A methionine at the very end of the target chain sat at one edge of the binding site, near an exposed strand and a patch of aliphatic side chains. The target was a LytR/AlgR family response regulator from Thermoplasmata, or possibly one domain of it, and the binder was an 87-residue minibinder. Nothing was measured in the lab: structures and outcomes alike were computed.

Target sequence: MRVDFFQNSSLDEVRVTVQAPSRSVEVDDLISLIEGFSMSPISGYSDGSVVKIAKKSVIRFYSRDKRVYVDTLEGSFSVKSPLYQLEEELPNNFVRISNSEIVNIDKILRLDMNLAGTIRIHLEGDIESRVSRRYLSKVKGVLM

Starting binder: EEEEEEEEIRQIAQALLEGFEEDEEFFIRRFKMDRRLAERIRRVIRELRRRGLRYRRGRGIVEGPYGRVWRLFKRLKRLIRELLRRR

Folding the sequences together gives this model.
């Protein structure tokens, strides 16, 4: 695999182009790695401290009591951005599953639909989340 | 209407994941797959199975390491849409 760098000052963000003789599982895996990469970390807050959190380390974002939190294997932190802003800024491996929760698809271990229309999501770190009724159609389109 | 198509796609995906490798000729004839489309579907099904994806009968339940396979599963659904477009 060859990687070339081309400077283009007219761009306002990094652009990655993957060229291959054909589409393959290996090429798809490479594209997935690139899509999950983030140039900017999440700022997490804990008792006056700031922690920079790589987006690939995020399991989920959720809101509780009008505050937004991020869960990682290293712990939970508060986040200053509201969920709607995160939803707009995060890469496509994140999906909003309710008014109060965004999950990292790459951290999903299992999906269950074990009630009439309810989707349960099992995430890394022994975290379990549920897709709300309002989001069910969208989530099915993205995940199923 | 769109929900009906998505449900049909999910049911076909389940059927393919459960049985395509065991009886390809049945599915090729059932869905009138050309040679190239059948080969593309075969490769995707084989890899999804190798990665441990399971799809429960008619319930839309996905089991296994979903985070490792979900993009490949979306490709299977695109292939099924192509299949249905040709009928």
């Amino acid at each position: 695999m060859r990687v070339d760098f081309f400077q283009n000052s007219s761009l306002d963000e990094v652009r990655v182009t993957v060229q291959a003789p054909s589409r393959s599982v290996e090429v798809d895996d490479l594209i997935s790695l690139i899509e999950g990469f983030s140039m900017s970390p999440i700022s997490g807050y804990s008792d006056g401290s700031v922690v920079k959190i790589a987006k690939k380390s995020v399991i989920r974002f959720y809101s509780r009591d009008k505050r937004v939190y991020v869960d990682t294997l290293e712990g939970s932190f508060s986040v200053k951005s509201p969920l709607y802003q995160l939803e707009e800024e995060l890469p496509n491996n994140f999906v909003r599953i309710s008014n109060s929760e965004i999950v990292n698809i790459d951290k999903i271990l299992r999906l269950d639909m074990n009630l009439a229309g309810t989707i349960r999501i099992h995430l890394e770190g022994d975290i379990e989340s549920r897709v709300s009724r309002r989001y069910l159609s969208k989530v099915k389109g993205v995940l199923m | 209407e769109e929900e009906e198509e998505e449900e049909e796609i999910r049911q076909i995906a389940q059927a393919l994941l459960e049985g395509f490798e065991e009886d390809e000729e049945f599915f090729i004839r059932r869905f009138k797959m050309d040679r190239r489309l059948a080969e593309r579907i075969r490769r995707v099904i084989r890899e999804l199975r190798r990665r441990g994806l399971r799809y429960r009968r008619g319930r839309g339940i996905v089991e296994g390491p979903y985070g490792r396979v979900w993009r490949l599963f979306k490709r299977l659904k695109r292939l099924i849409r192509e299949l249905l477009r040709r009928r």

In the starting design, the binder's second strand ran alongside target residues R110 to D112, with a backbone hydrogen bond from binder V62 to target L111. From the binder's fourth helix, Y66 and W70 leaned on the region around target I105, and R71 formed a salt bridge with target D106. Binder R10, F73 and K77 surrounded the target's terminal methionine, M144.

The predicted consequence of Q11E, in the binder's first helix, was preserved binding. Neither glutamine nor glutamate kept up any contact with the target. Elsewhere, binder L72 came to rest on target V25 and the hydrogen bond from binder V62 to target L111 disappeared, with no apparent net effect. The substitution was not kept.

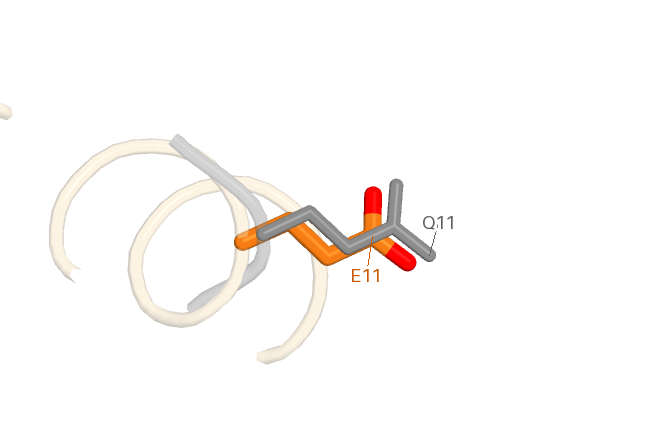
Close-up of Q11E, with the old side chain in gray and the new one in orange; target residues, blue when present, were too distant to draw. Dashes in these pictures mark polar contacts in a single prediction; the discussion ignores those that don't recur across predictions.

According to the structural model, R51Q in the third helix decreased binding to the target. The arginine had no lasting target partner, yet with glutamine the binder could not be placed reliably. The contacts did not explain the loss, and the starting design remained the best design so far.

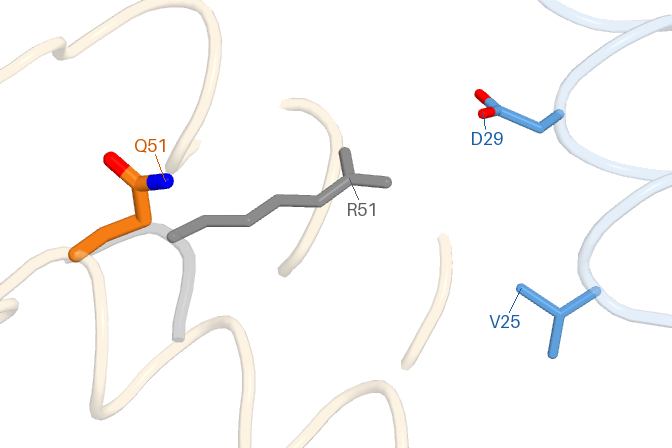
R51Q on the binder, shown with target V25 and D29.

On the prediction, I'd call G64Y a loser for binding the target. This glycine, in the loop after the binder's second strand, only grazed target L109 and R110, and the tyrosine variant had no well-defined bound position. A large ring may not have fitted there, or the turn may have needed glycine's backbone freedom.

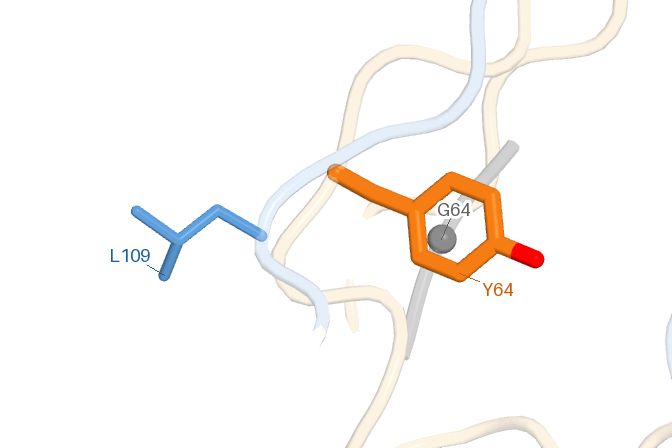
G64Y on the binder, shown with target L109.

The K74T variant, altered in the fourth helix, was a weaker predicted binder than the best design so far. The lysine had made only glancing contact with target V142, and with threonine the docking became uncertain. Threonine's branched side chain is generally a poor fit for helices, so the cost may have come from unsettling this one.

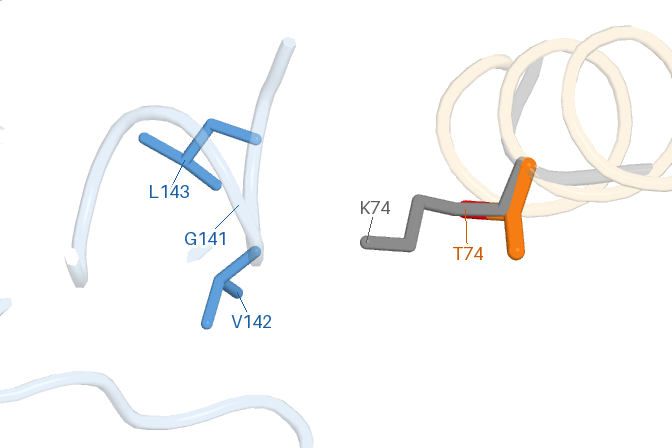
K74T, with the variant laid onto the earlier design's pose beside target G141, V142 and L143.

The R10E variant was expected to bind the target less tightly than the best design so far. The arginine, in the first helix, had lain against target M144, whereas the glutamate variant gave no dependable complex. One possible reason was that a negative charge was unwelcome near the carboxylate ending the modelled target chain.

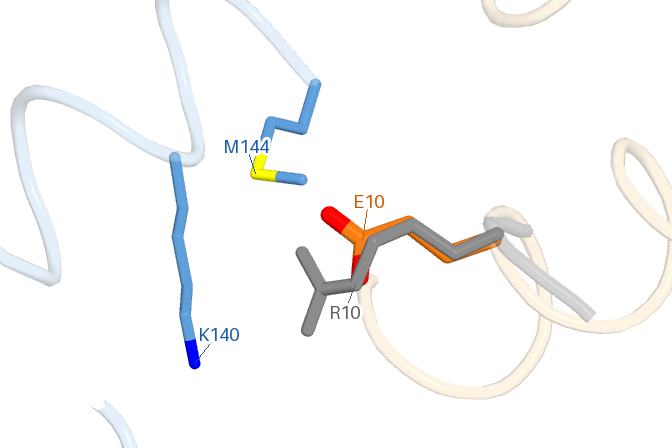
R10E, with the variant laid onto the earlier design's pose beside target K140 and M144.

Per the model, G60M in the second strand probably boosted affinity for the target, and by a large margin. Glycine had only brushed target M113 and M144. Methionine nestled against both and formed a backbone hydrogen bond with M113. Nearby, binder G58 gained a backbone hydrogen bond with target L115, binder Y55 settled against that same leucine, and binder R59 formed a salt bridge with target D112. A backbone hydrogen bond from binder G67 to target I108 was lost.

A flexible hydrophobic side chain plausibly filled the space between the two target methionines, while replacing glycine may also have steadied the strand and let it pair over a longer stretch. This variant became the best design so far, and G60M was carried forward.

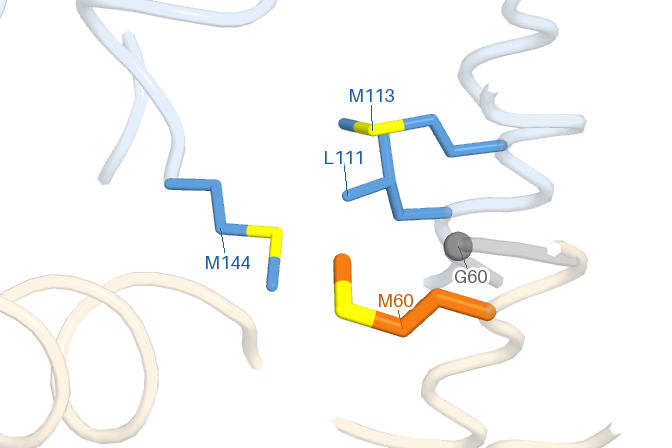
G60M on the binder, shown with target L111, M113 and M144.

The computed consequence of R10F was preserved binding. In the G60M design, binder R10 only skimmed target G141 and M144. Phenylalanine sat more fully against M144, and binder K77 gained a hydrogen bond to the backbone of target G141, but these additions brought no clear advantage. The arginine appeared dispensable in this design, though it stayed in place.

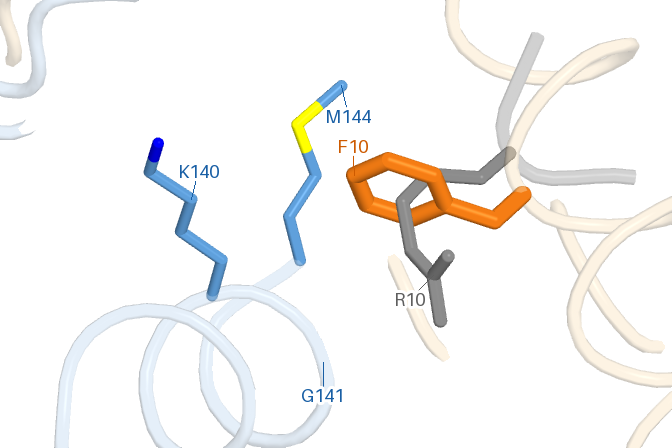
R10F on the binder, shown with target K140, G141 and M144.

In the modelled complex, F73M in the fourth helix left binding to the target unaffected. Both side chains rested on target M144, which suggested that this contact needed hydrophobic bulk more than an aromatic ring. Binder R78 also picked up a salt bridge with target D29, and binder R59 moved away from the similarly charged target R120. The substitution was not adopted.

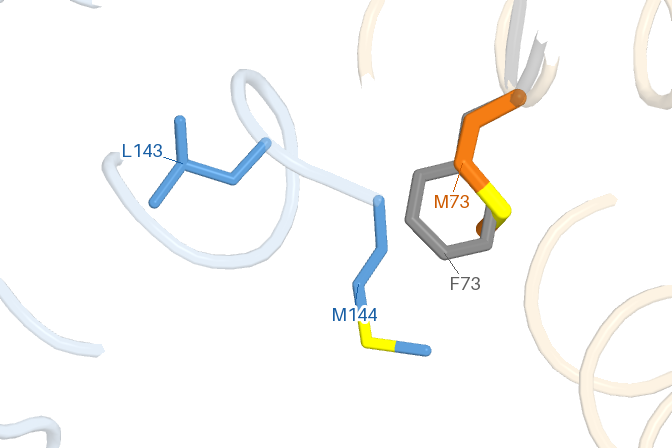
F73M, with the old binder laid onto the new pose beside target L143 and M144.

I'd call F26Y, in the second helix, neutral for predicted binding. Neither ring engaged the target consistently, so the added hydroxyl presumably had no partner across the interface. The phenylalanine was retained.

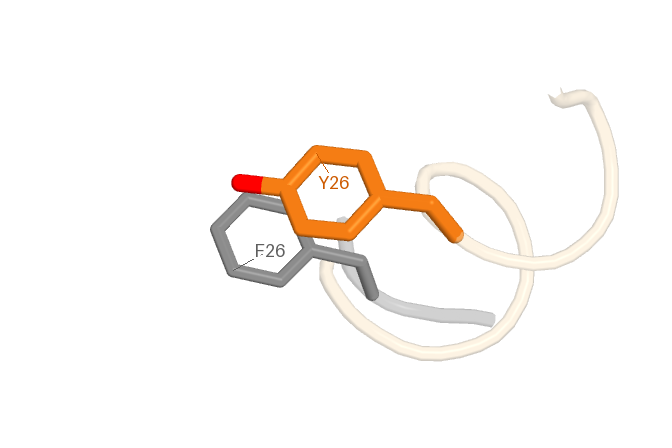
F26Y on the binder, with no target residue near enough to draw.

The Y66H variant was computed to be a far weaker binder than the best design so far. At the start of the fourth helix, the tyrosine had been tucked among target I105, I108, L111 and L143. It also made a backbone-to-backbone hydrogen bond with I108 and a hydrogen bond to the backbone of L143. With histidine, no convincing bound arrangement emerged. The smaller, more polar ring probably could neither fill this hydrophobic hollow nor match the reach of the tyrosine hydroxyl.

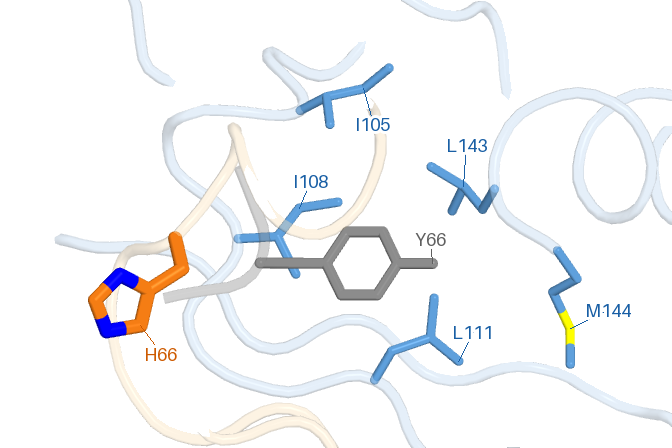
Y66H on the binder, shown with target I105, I108, L111, L143 and M144.

The R78A variant was expected to bind the target about as well as the best design so far. The arginine, farther along the fourth helix, had only a marginal contact with target D28, and alanine had no regular contact at all. So peripheral an interaction seemed to contribute little, and the design stayed as it was.

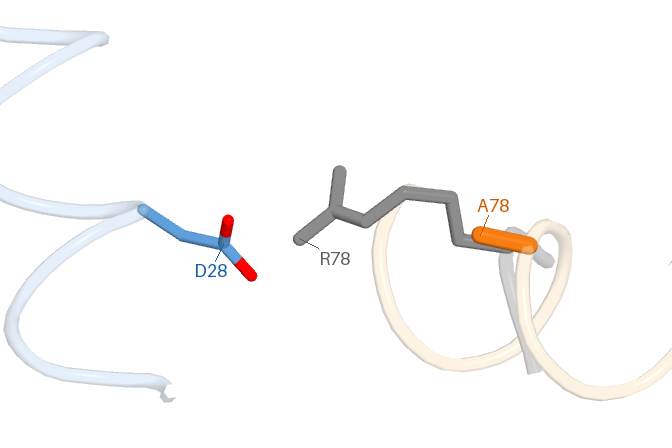
R78A on the binder, shown with target D28.

Per the model, R75Q in the fourth helix probably did not alter affinity for the target. Glutamine kept the arginine's contact with target V25 but gave up its salt bridge with target D29. Exposed charge pairs compete with water and often add little, which may have been the case here. The substitution was not carried forward.

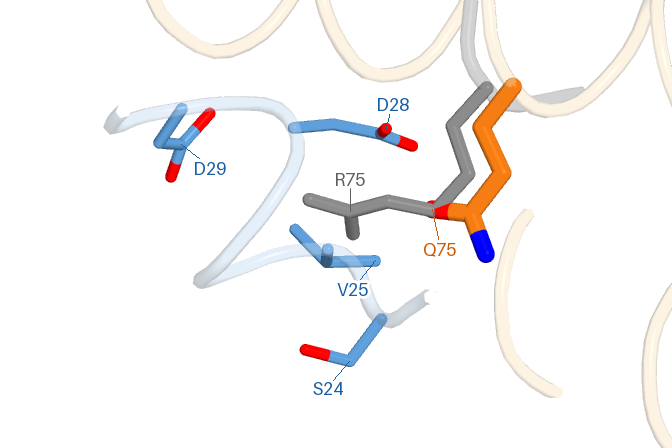
R75Q on the binder, shown with target S24, V25, D28 and D29.

For I61L, in the second strand, the predicted consequence was preserved binding. Leucine lay against target D112 as isoleucine had, and binder R59 was no longer close to the positive charge of target R120. Either aliphatic shape appeared to serve, and isoleucine stayed.

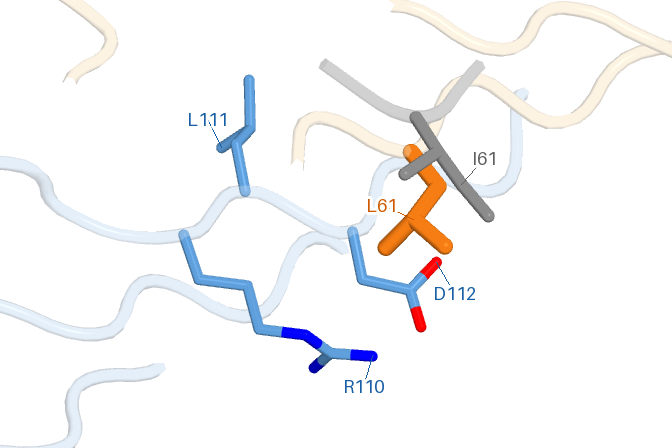
I61L on the binder, shown with target R110, L111 and D112.

According to the structural model, R68Y in the fourth helix left binding essentially unchanged. The arginine had formed a salt bridge with target D29, while tyrosine found no stable target partner. As with R75Q, a single charge pair with D29 looked expendable. The variant was set aside.

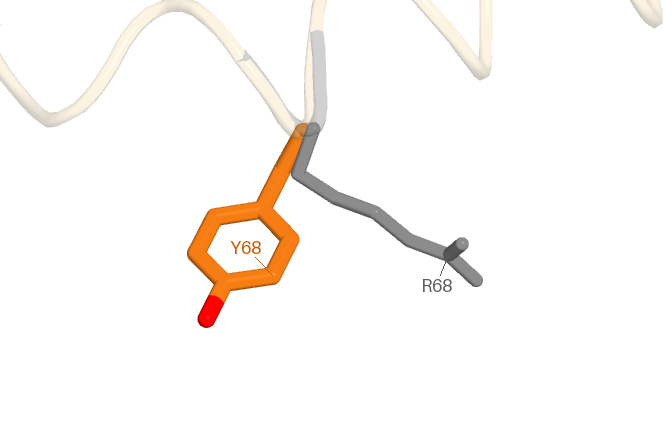
R68Y, with the old binder laid onto the new pose and no target residue near enough to draw.

I'd call P65Q a heavy loser for predicted binding. The proline, in the loop just before binder Y66, had lightly touched target I108 and L109. Glutamine kept those faint contacts and added equally faint ones with target D106 and E124, so the contacts alone did not account for the drop. Proline restricts the backbone, and it may have held the turn in a shape that presented Y66 to the target.

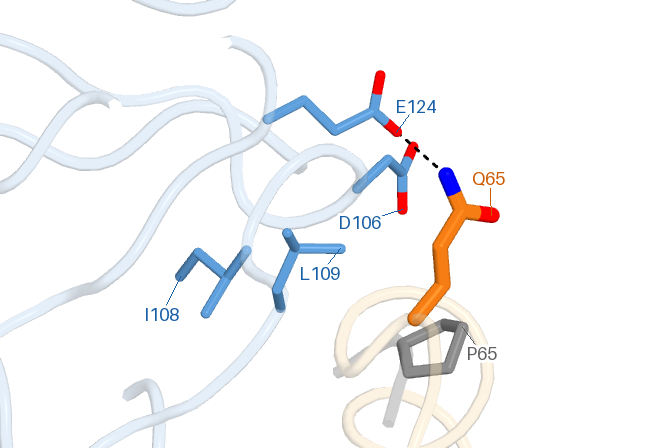
P65Q on the binder, shown with target D106, I108, L109 and E124.

The A13L variant was a stronger predicted binder than the best design so far. Alanine, in the first helix, had made no sustained contact with the target, whereas the longer leucine reached target M144. The close approach between binder R59 and target R120 also vanished, but that had happened with F73M and I61L without benefit. The likelier explanation was fuller hydrophobic cover for M144. A13L was carried forward alongside G60M.

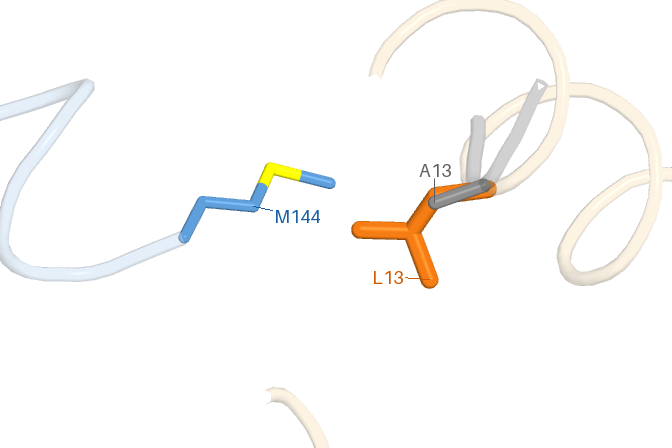
A13L on the binder, shown with target M144.

The D23E variant was expected to bind the target as well as the best design so far. This binder loop position stayed clear of the target with either acid, so lengthening the side chain while keeping its charge presumably changed little. Aspartate was retained.

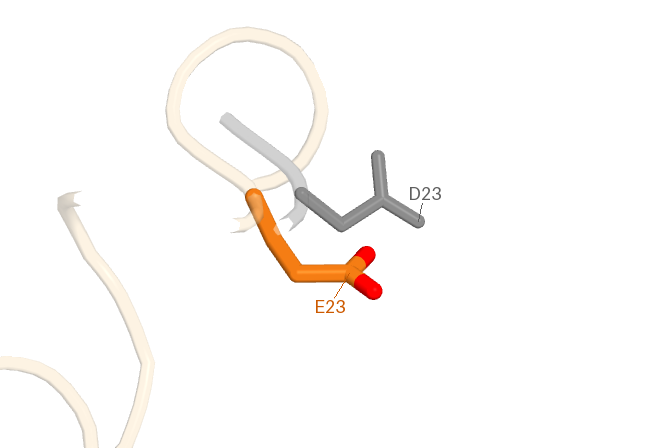
D23E on the binder, with no target residue near enough to draw.

Per the model, R10F, now tried with A13L present, probably did not alter affinity for the target. Binder R10 had no persistent target contact in this design, and phenylalanine reached both target L115 and M144. The extra contact again brought no clear gain, perhaps because other binder residues already covered M144 well enough. The substitution was not kept.

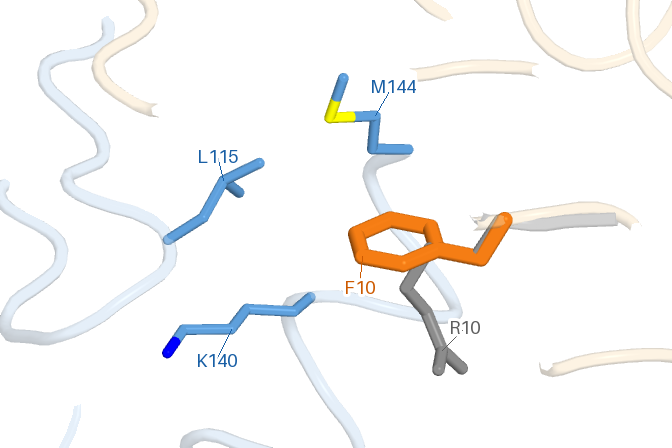
R10F, with the old binder laid onto the new pose beside target L115, K140 and M144.

The best design overall carried G60M and A13L. Its predicted binding was far better than that of the starting design, and its interface was modelled with confidence.

Final binder: EEEEEEEEIRQILQALLEGFEEDEEFFIRRFKMDRRLAERIRRVIRELRRRGLRYRRGRMIVEGPYGRVWRLFKRLKRLIRELLRRR

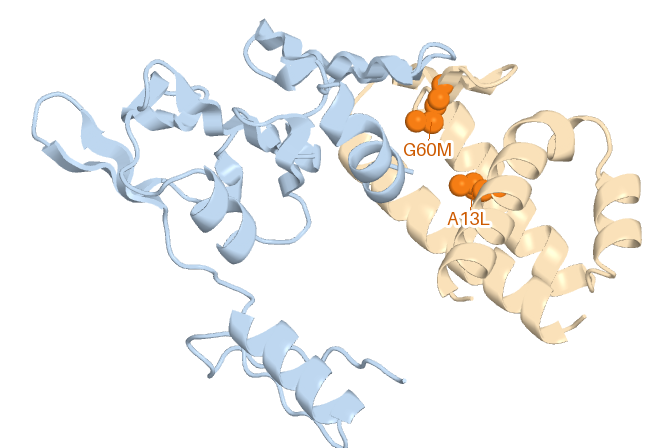
The whole final complex, with the target in pale blue, the binder in pale orange and the side chains changed by G60M and A13L as orange spheres.

Taken together, the predictions favored a binder that paired with the target's exposed strand and enclosed its terminal methionine. In the final complex, binder M60, V62 and G64 made backbone hydrogen bonds with target M113, L111 and L109, respectively, flanked by salt bridges from binder R59 to target D112 and from binder E63 to target R110. Around target M144, the preference was for hydrophobic side chains long enough to reach it: methionine at binder position 60, leucine at 13, and either phenylalanine or methionine at 73. The hollow lined by target I105, I108, L111 and L143 favored tyrosine at binder position 66, preceded by glycine and proline at 64 and 65. Binder W70 against target N92, N93, I105 and L143, and binder R71 paired with target D106, extended this face, though neither was varied.

The predictions argued most strongly against histidine at binder position 66 and glutamine at 65, and also against tyrosine at 64, glutamate at 10, threonine at 74 and, for no evident reason, glutamine at 51. They were largely indifferent to individual salt bridges with target D29, to an aromatic ring at binder position 10 and to conservative substitutions at binder positions 23, 26 and 61.